# Reviewing edits to a minibinder against a Campylobacter ferredoxin-type protein

The surface this binder covers on the Campylobacter ferredoxin-type protein runs across strands, loops and a short helical stretch, mixing aromatic and aliphatic side chains with charged ones. The starting design, a helical minibinder of 64 residues, also reaches the target's N-terminal segment.

Target sequence: MPDLSKRALFGKILGANEKPQDIMPPYFGGKFDCLECDLLCIKACHRDVLIYEEGRVKFDTSKLGCDFCKECANVCPNGVLSLENPAIINAKTFINVNSCLAWNDVICYNCYDVCKFKAIEYFGVFRPVINQKCVNCGECLSSCFKSAILMSVKKD

Starting binder: GLHPGSPRMKEMERRIEEILYNNYGPEAEEVSDKQMEYILYMVARDYPDASDEEILEAIEDYLN

Here is the predicted structure of the unmutated complex.
């Protein structure tokens, strides 16, 4: 009989009744009020990291990362994004060691080269590990041709 | 130091293995060698003085 508990390590910390949160841009205040907005934050974002989905602003780092320029918060008329809120992205960023070129013995520094925060530190030539300087901006995700760098929501 | 063969790194690896087995039992064996190596470097660098619970939380953040 298959051991269904084997999946628990990789999913145990998500309770059966917990609702996943979306990854939000910085300056998010915790409440949504986007239904009557002209999407000024999306228009203002020169990095194109904001999208509108199901009546809500969301964070999308598939192409570029956030540069923390504050413009989205400056233009939001409803306080969904505001400079009163911290410049914190509710995410965690990882390297999938199975798909990363460096972890599979191919020289690669793409993520290291684009990170403005020096958050990617190599142990030797082949072992990039993300450190605590990471601000989850998303800049390194598109730099990786193997899509080995992942962001997921960080729970409170 | 923090090189893979040092006594300190071997001790940290054993501690991580114990934390995983104490909390997940045989499921701890599903962590691959590369995942364990990543965890070891991360924990040794960023959590050198942390409690077992703090280390477990960091491991779970990485794996999920």
């Amino acid at each position: 009989m298959p051991d269904l508990s084997k999946r628990a390590l990789f999913g145990k910390i998500l309770g059966a009744n917990e609702k996943p949160q979306d990854i939000m841009p910085p300056y998010f205040g915790g409440k949504f009020d986007c239904l009557e907005c002209d999407l000024l934050c999306i228009k203002a974002c020169h990095r194109d990291v904001l999208i509108y989905e199901e009546g809500r602003v969301k964070f999308d780092t598939s192409k570029l990362g956030c540069d923390f320029c504050k413009e989205c918060a400056n233009v939001c008329p409803n306080g969904v994004l505001s400079l009163e809120n911290p410049a914190i992205i509710n995410a965690k960023t990882f390297i999938n060691v199975n798909s990363c070129l460096a972890w599979n013995d191919v020289i690669c520094y793409n993520c290291y080269d684009v990170c403005k925060f020096k958050a990617i530190e190599y142990f030797g030539v082949f072992r990039p590990v993300i450190n605590q300087k990471c601000v989850n901006c998303g800049e390194c995700l598109s730099s990786c041709f193997k899509s080995a760098i992942l962001m997921s929501v960080k729970k409170d | 130091g923090l090189h893979p063969g040092s006594p300190r790194m071997k001790e940290m690896e054993r501690r991580i293995e114990e934390i995983l087995y104490n909390n997940y039992g045989p499921e701890a064996e599903e962590v691959s060698d590369k995942q364990m190596e990543y965890i070891l470097y991360m924990v040794a660098r960023d959590y050198p003085d942390a409690s077992d619970e703090e280390i477990l939380e960091a491991i779970e953040d990485y794996l999920n």

All structures and binding effects here are model predictions, not experimental findings. Every edit is to the binder, and each variant is compared with the parent sequence, the best design up to that point.

## Aspartate in place of Gln35

With Asp35 in place, the binder is predicted to fall far short of the parent sequence. Gln35, in the third helix, grazes target Phe10 and Val97, while aspartate brushes only Val97. The binder shifts, and its Arg45 and Leu63 lose contacts. Such light local contacts hardly explain so large a loss.

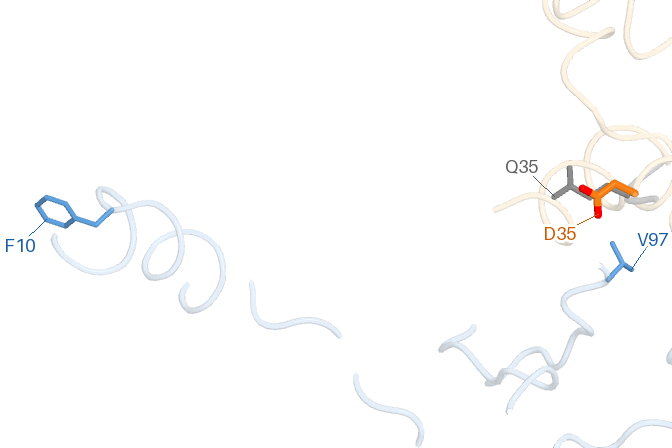
Aspartate (orange) in place of Gln35 (gray), with target Phe10 and Val97 in blue. Only one of the repeated predictions is pictured each time, with dashes for its possible hydrogen bonds; the discussion ignores those that don't recur across predictions.

## Alanine in place of Glu11

With Ala11, the modelled complex stays about as stable as before. Neither side chain at this first-helix position keeps contact with the target, which probably explains the indifference. Glu11 stays.

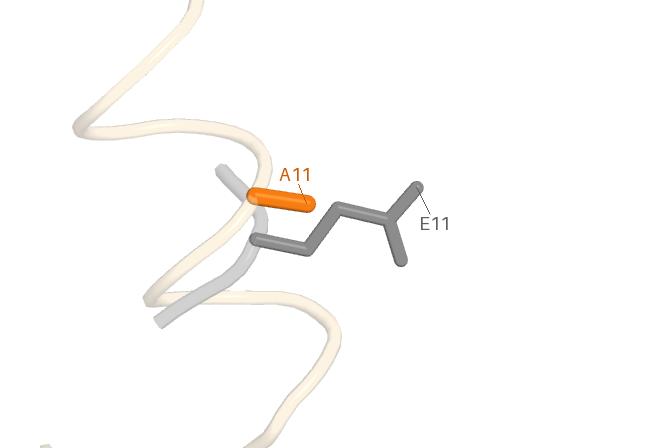
Alanine in place of Glu11, with no target residue near enough to draw.

## Isoleucine in place of Lys34, asparagine in place of Glu60

For Ile34 with Asn60, predicted binding deteriorates sharply. Lys34 lies against target Val97 and Trp103 and hydrogen-bonds to Asn104, while Glu60 only skims target Lys92. The variant has no reliable placement. Isoleucine cannot make lysine's side-chain hydrogen bond, but the paired edits leave the cause open.

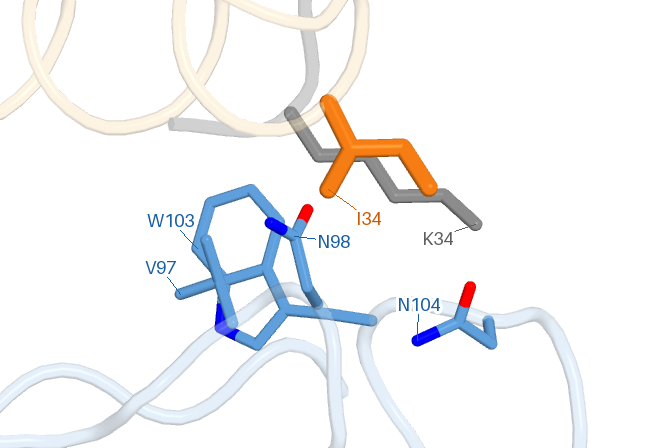
Isoleucine in place of Lys34, near target Val97, Trp103 and Asn104.

## Proline in place of Lys34

Pro34 greatly lowers predicted affinity. It still meets target Val97 and Trp103, but the bond to Asn104 disappears. The binder moves, and its Tyr38 and Tyr41 lose contacts. Both the missing bond and proline's tendency to distort a helix may contribute.

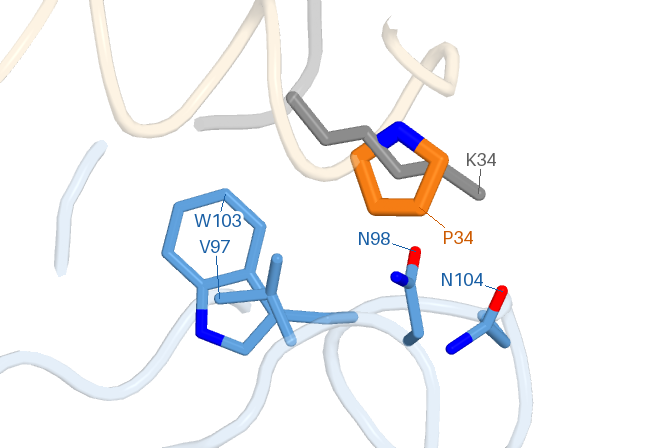
Proline in place of Lys34, near target Val97, Trp103 and Asn104.

## Arginine in place of Tyr41

With Arg41, the modelled association seems to deteriorate badly. Tyr41, in the third helix, nestles among target Trp103, Phe123, Arg127 and Val129. Arginine keeps only Phe123 and Val129, and the binder repositions. This patch probably prefers an aromatic ring to a flexible, charged chain.

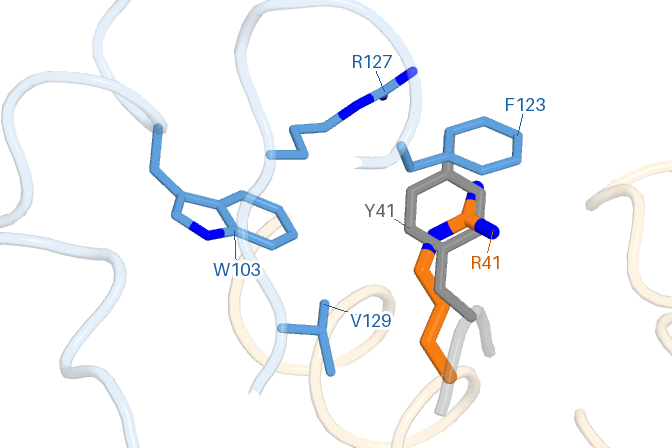
Arginine in place of Tyr41, among target Trp103, Phe123, Arg127 and Val129.

## Leucine in place of Arg45

With Leu45, the binder is expected to grip the target better, and this variant becomes the parent sequence. Arg45 forms a salt bridge with target Glu121 and hydrogen bonds to the backbone of Val129 and Ile130. Leucine gives these up but rests against target Glu121, Phe123 and Val129, while binder Asp46 gains a hydrogen bond to the target's Gln132 backbone. Nonpolar packing may be worth more here than polar bonds that require shedding water.

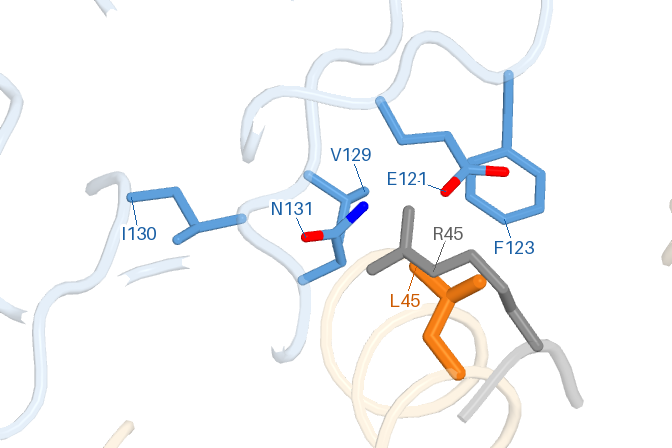
Leucine in place of Arg45, beside target Glu121, Phe123, Val129 and Ile130.

## Aspartate in place of Tyr41

With Asp41 in place, the binder is computed to underperform the parent sequence by a wide margin, and no dependable complex emerges. A short, charged side chain probably cannot replace the ring's coverage of target Trp103, Phe123 and Val129, even with the target's positive Arg127 nearby.

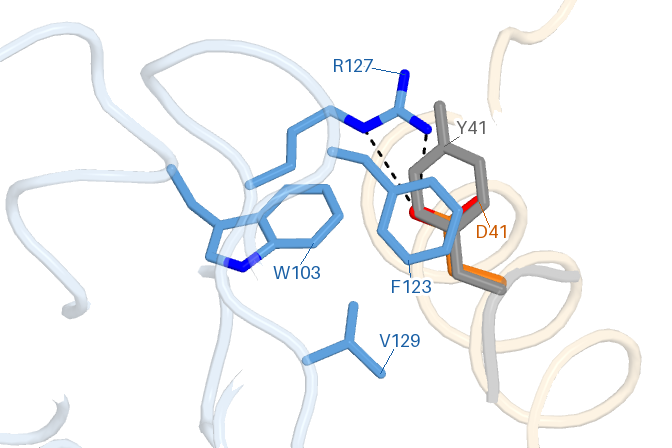
Aspartate in place of Tyr41, among target Trp103, Phe123, Arg127 and Val129.

## Isoleucine in place of Tyr24

With Ile24, the predicted complex holds about as well as before. Tyr24, in the first helix, leans on target Arg7, Ala8 and Leu9, whereas isoleucine makes no lasting contact. The binder shifts, and its Lys34 gains a hydrogen bond to the target's Trp103 backbone. The tyrosine appears dispensable, though it is retained.

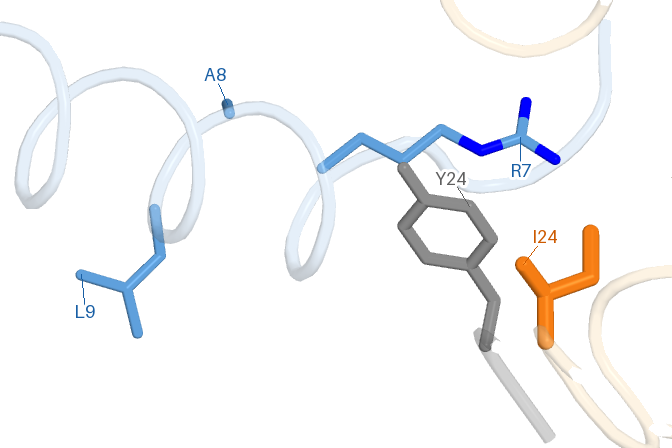
Isoleucine in place of Tyr24, near target Arg7, Ala8 and Leu9.

## Phenylalanine in place of Tyr41, leucine in place of Met42

For Phe41 with Leu42, computed binding holds steady. Phenylalanine keeps all of tyrosine's partners, and leucine settles against target Val129, which Met42 only grazes. The ring at 41 seems to matter more than its hydroxyl, although the edits could offset each other. Neither is carried forward.

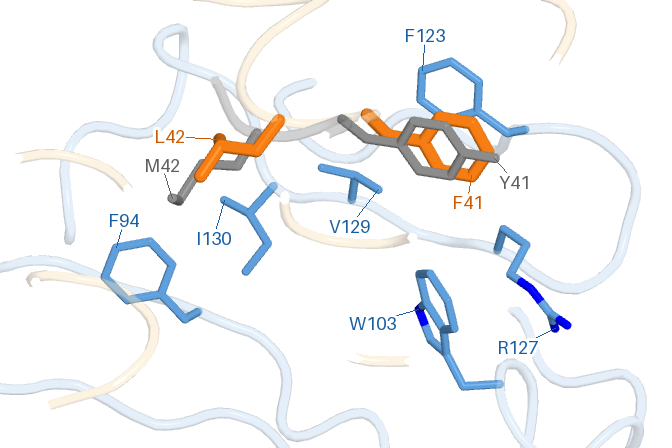
Phenylalanine and leucine in place of Tyr41 and Met42, near target Trp103, Phe123 and Val129.

## Phenylalanine in place of Leu45

Phe45 lowers predicted affinity. It keeps leucine's contacts with target Glu121 and Phe123, but trades Val129 for Asn131. Hydrophobicity alone is apparently insufficient, and a rigid ring may fit this spot poorly.

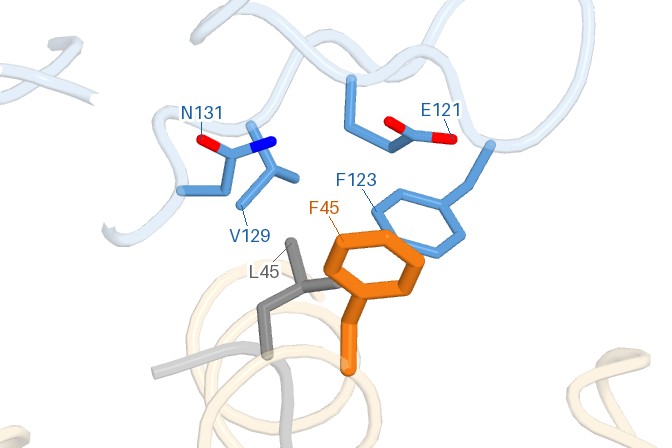
Phenylalanine in place of Leu45, beside target Glu121, Phe123, Val129 and Asn131.

## Glutamine in place of Glu27

With Gln27, the predicted association seems to hold. Glu27, in the second helix, touches target Leu9 and hydrogen-bonds to its backbone, while glutamine merely skims Ala8 and Leu9. That bond appears to add little, and the parent sequence stands.

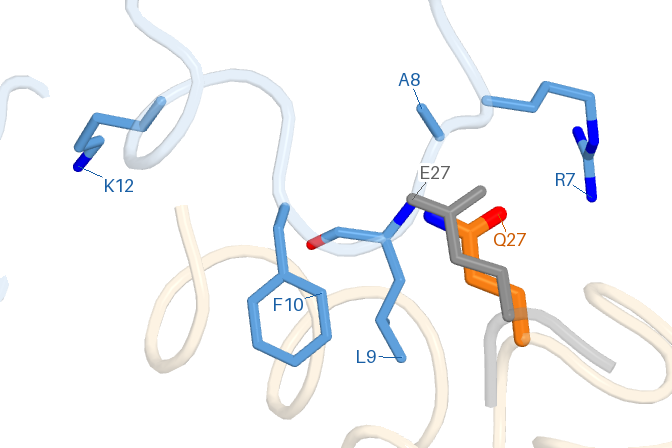
Glutamine in place of Glu27, near target Ala8, Leu9 and Phe10.

## Isoleucine in place of Val31, aspartate in place of Tyr41

With Ile31 and Asp41, the binder is predicted to grip far worse, and its placement is uncertain. Val31, in a loop, only brushes target Leu9 and Phe10. Asp41 alone already has this effect, so the lost ring is a sufficient explanation and little is learned about Ile31.

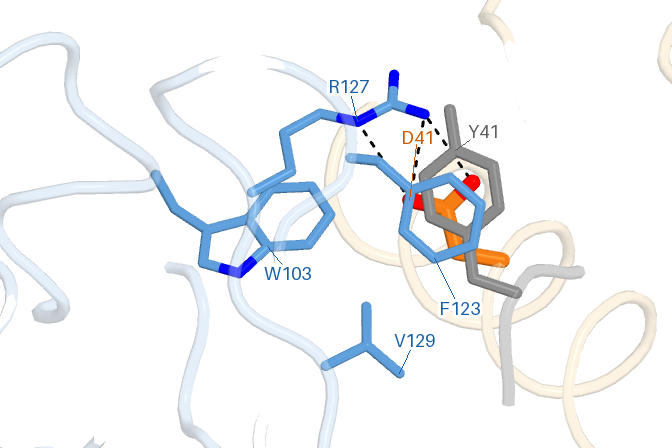
Aspartate in place of Tyr41, with target Trp103, Phe123, Arg127 and Val129.

## Methionine in place of Leu45

With Met45 in place, the binder is predicted to outperform the parent sequence, and the edit is carried forward. Methionine keeps target Glu121, Phe123 and Val129 and also reaches Asn131. Its flexible chain plausibly spans a surface that leucine and phenylalanine each cover only partly, without burying a charge as arginine might.

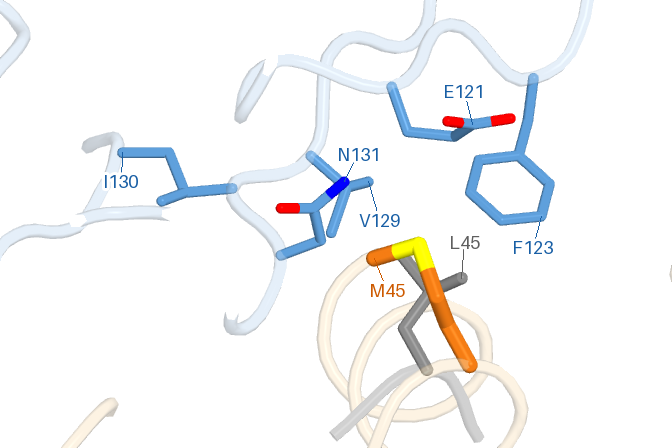
Methionine in place of Leu45, beside target Glu121, Phe123, Val129 and Asn131.

## Leucine in place of Asp46, asparagine in place of Glu60

Owing to Leu46 and Asn60 together, the modelled complex weakens. Asp46 touches target Asn131 and Gln132 and hydrogen-bonds to the latter's backbone, while leucine keeps only Asn131. Asn60 brushes target Lys92, where Glu60 now has no stable contact, and the binder shifts. The lost bond is a plausible cause, though neither edit is tested alone.

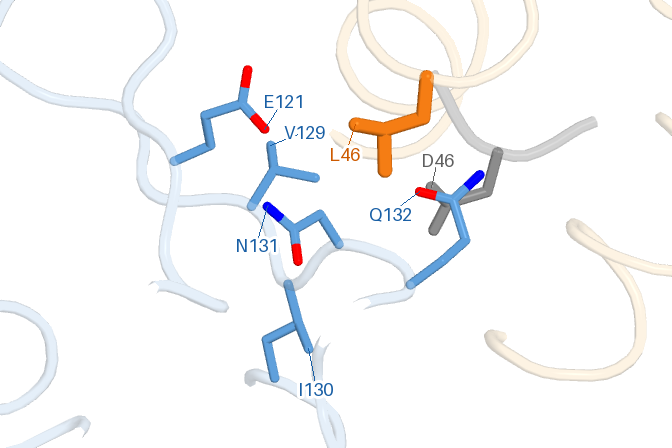
Leucine in place of Asp46, near target Asn131 and Gln132.

## Proline in place of Tyr38, glutamine in place of Leu63

For Pro38 with Gln63, predicted binding deteriorates steeply, leaving no trustworthy arrangement. Tyr38 sits among target Ile95, Val97, Trp103 and Val129 and hydrogen-bonds to the Ile130 backbone. Leu63, in the fourth helix, covers target Leu9 and Phe10. Both edits remove nonpolar bulk and proline may bend the third helix, so their effects cannot be separated.

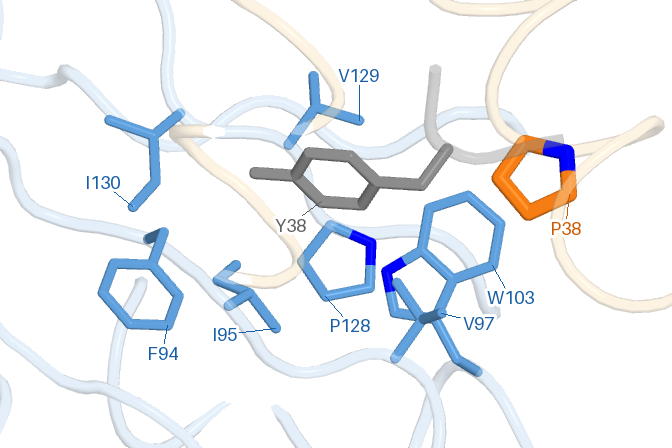
Proline in place of Tyr38, among target Ile95, Val97, Trp103, Val129 and Ile130.

## Methionine in place of Tyr38

Met38 lowers computed affinity. It keeps tyrosine's nonpolar partners but loses the hydrogen bond to the target's Ile130 backbone. Filling the site seems insufficient without tyrosine's ring, its hydroxyl, or both.

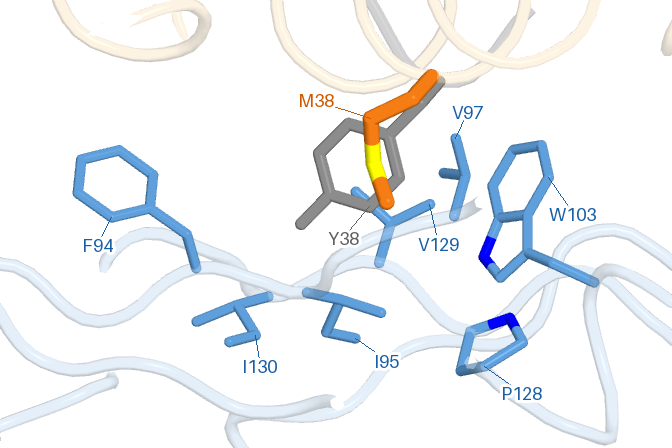
Methionine in place of Tyr38, among target Ile95, Val97, Trp103, Val129 and Ile130.

## Arginine in place of Glu30, phenylalanine in place of Tyr38

With Arg30 and Phe38, the modelled association seems to deteriorate severely, and no convincing bound position is found. Glu30, in the second helix, lies against target Phe10, and arginine reverses its charge. Phenylalanine lacks the hydroxyl for bonding to target Ile130. This fits a role for that hydroxyl, but Arg30 could also be responsible.

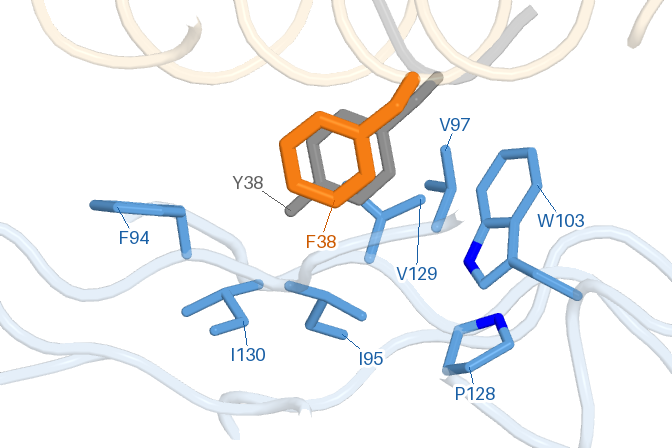
Phenylalanine in place of Tyr38, among target Ile95, Val97, Trp103, Val129 and Ile130.

## Aspartate in place of Gln35, leucine in place of Ile39

With Asp35 and Leu39, the binder is predicted to grip better, and both edits are kept. Asp35 only grazes target Val97, and position 39 has no persistent target contact before or after. Elsewhere, binder Tyr38, Met42 and Asp61 gain contact with target Phe94, while binder Tyr24 and Glu27 lose contacts with the target's N-terminal segment, suggesting an indirect effect. Asp35 alone fares badly in the starting design, but position 45 has changed since, so Leu39 cannot take sole credit.

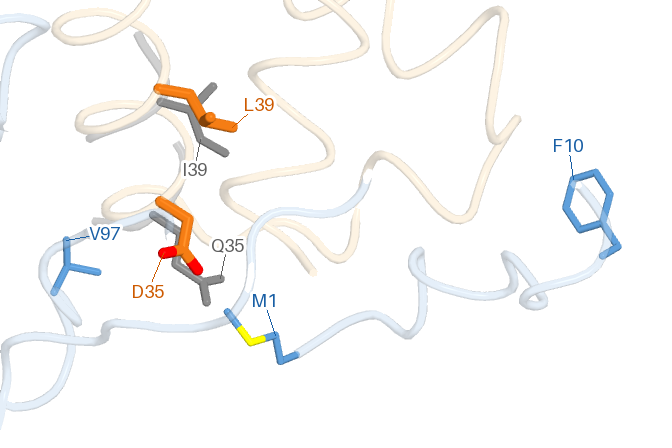
Aspartate and leucine in place of Gln35 and Ile39, with target Met1, Phe10 and Val97.

## What this target wants from a binder

The best design overall carries Asp35, Leu39 and Met45. It has a confidently modelled interface and is predicted to bind far better than the starting design.

Final binder: GLHPGSPRMKEMERRIEEILYNNYGPEAEEVSDKDMEYLLYMVAMDYPDASDEEILEAIEDYLN

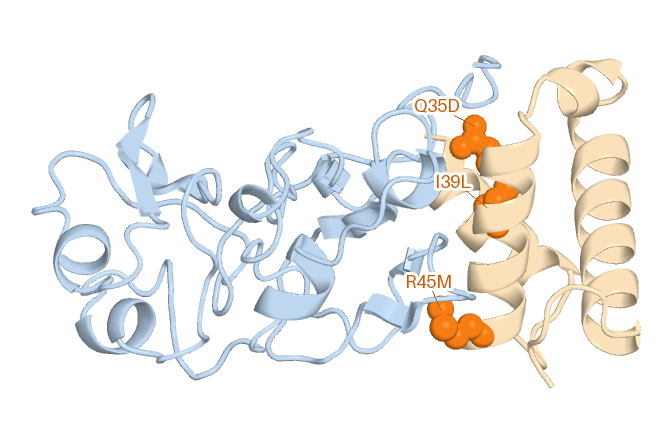
The final complex, with the target pale blue, the binder pale orange and side chains that differ from the start as orange spheres.

The predictions favor an interface carried by the binder's third helix. Position 38 does best with tyrosine, which packs among target Phe94, Ile95, Val97, Trp103 and Val129 while hydrogen-bonding to the target's backbone. Position 41 appears to need an aromatic ring against target Trp103 and Phe123. Position 45 prefers an aliphatic side chain, with methionine ahead of leucine, and leucine ahead of arginine and phenylalanine.

Around this core, the models support keeping binder Lys34 and Asp46 for their hydrogen bonds to target Asn104 and Gln132, though that evidence is less direct. Binder Glu37 and Asp61 form salt bridges with target Arg127 and Lys154, and binder Tyr62 touches target Phe94, but these positions are untested. The contacts that binder positions 24 and 27 make with the target's N-terminal segment appear expendable.

The predictions argue against charge at 41, proline in the third helix, and carrying Asp35 into another design without its accompanying edits.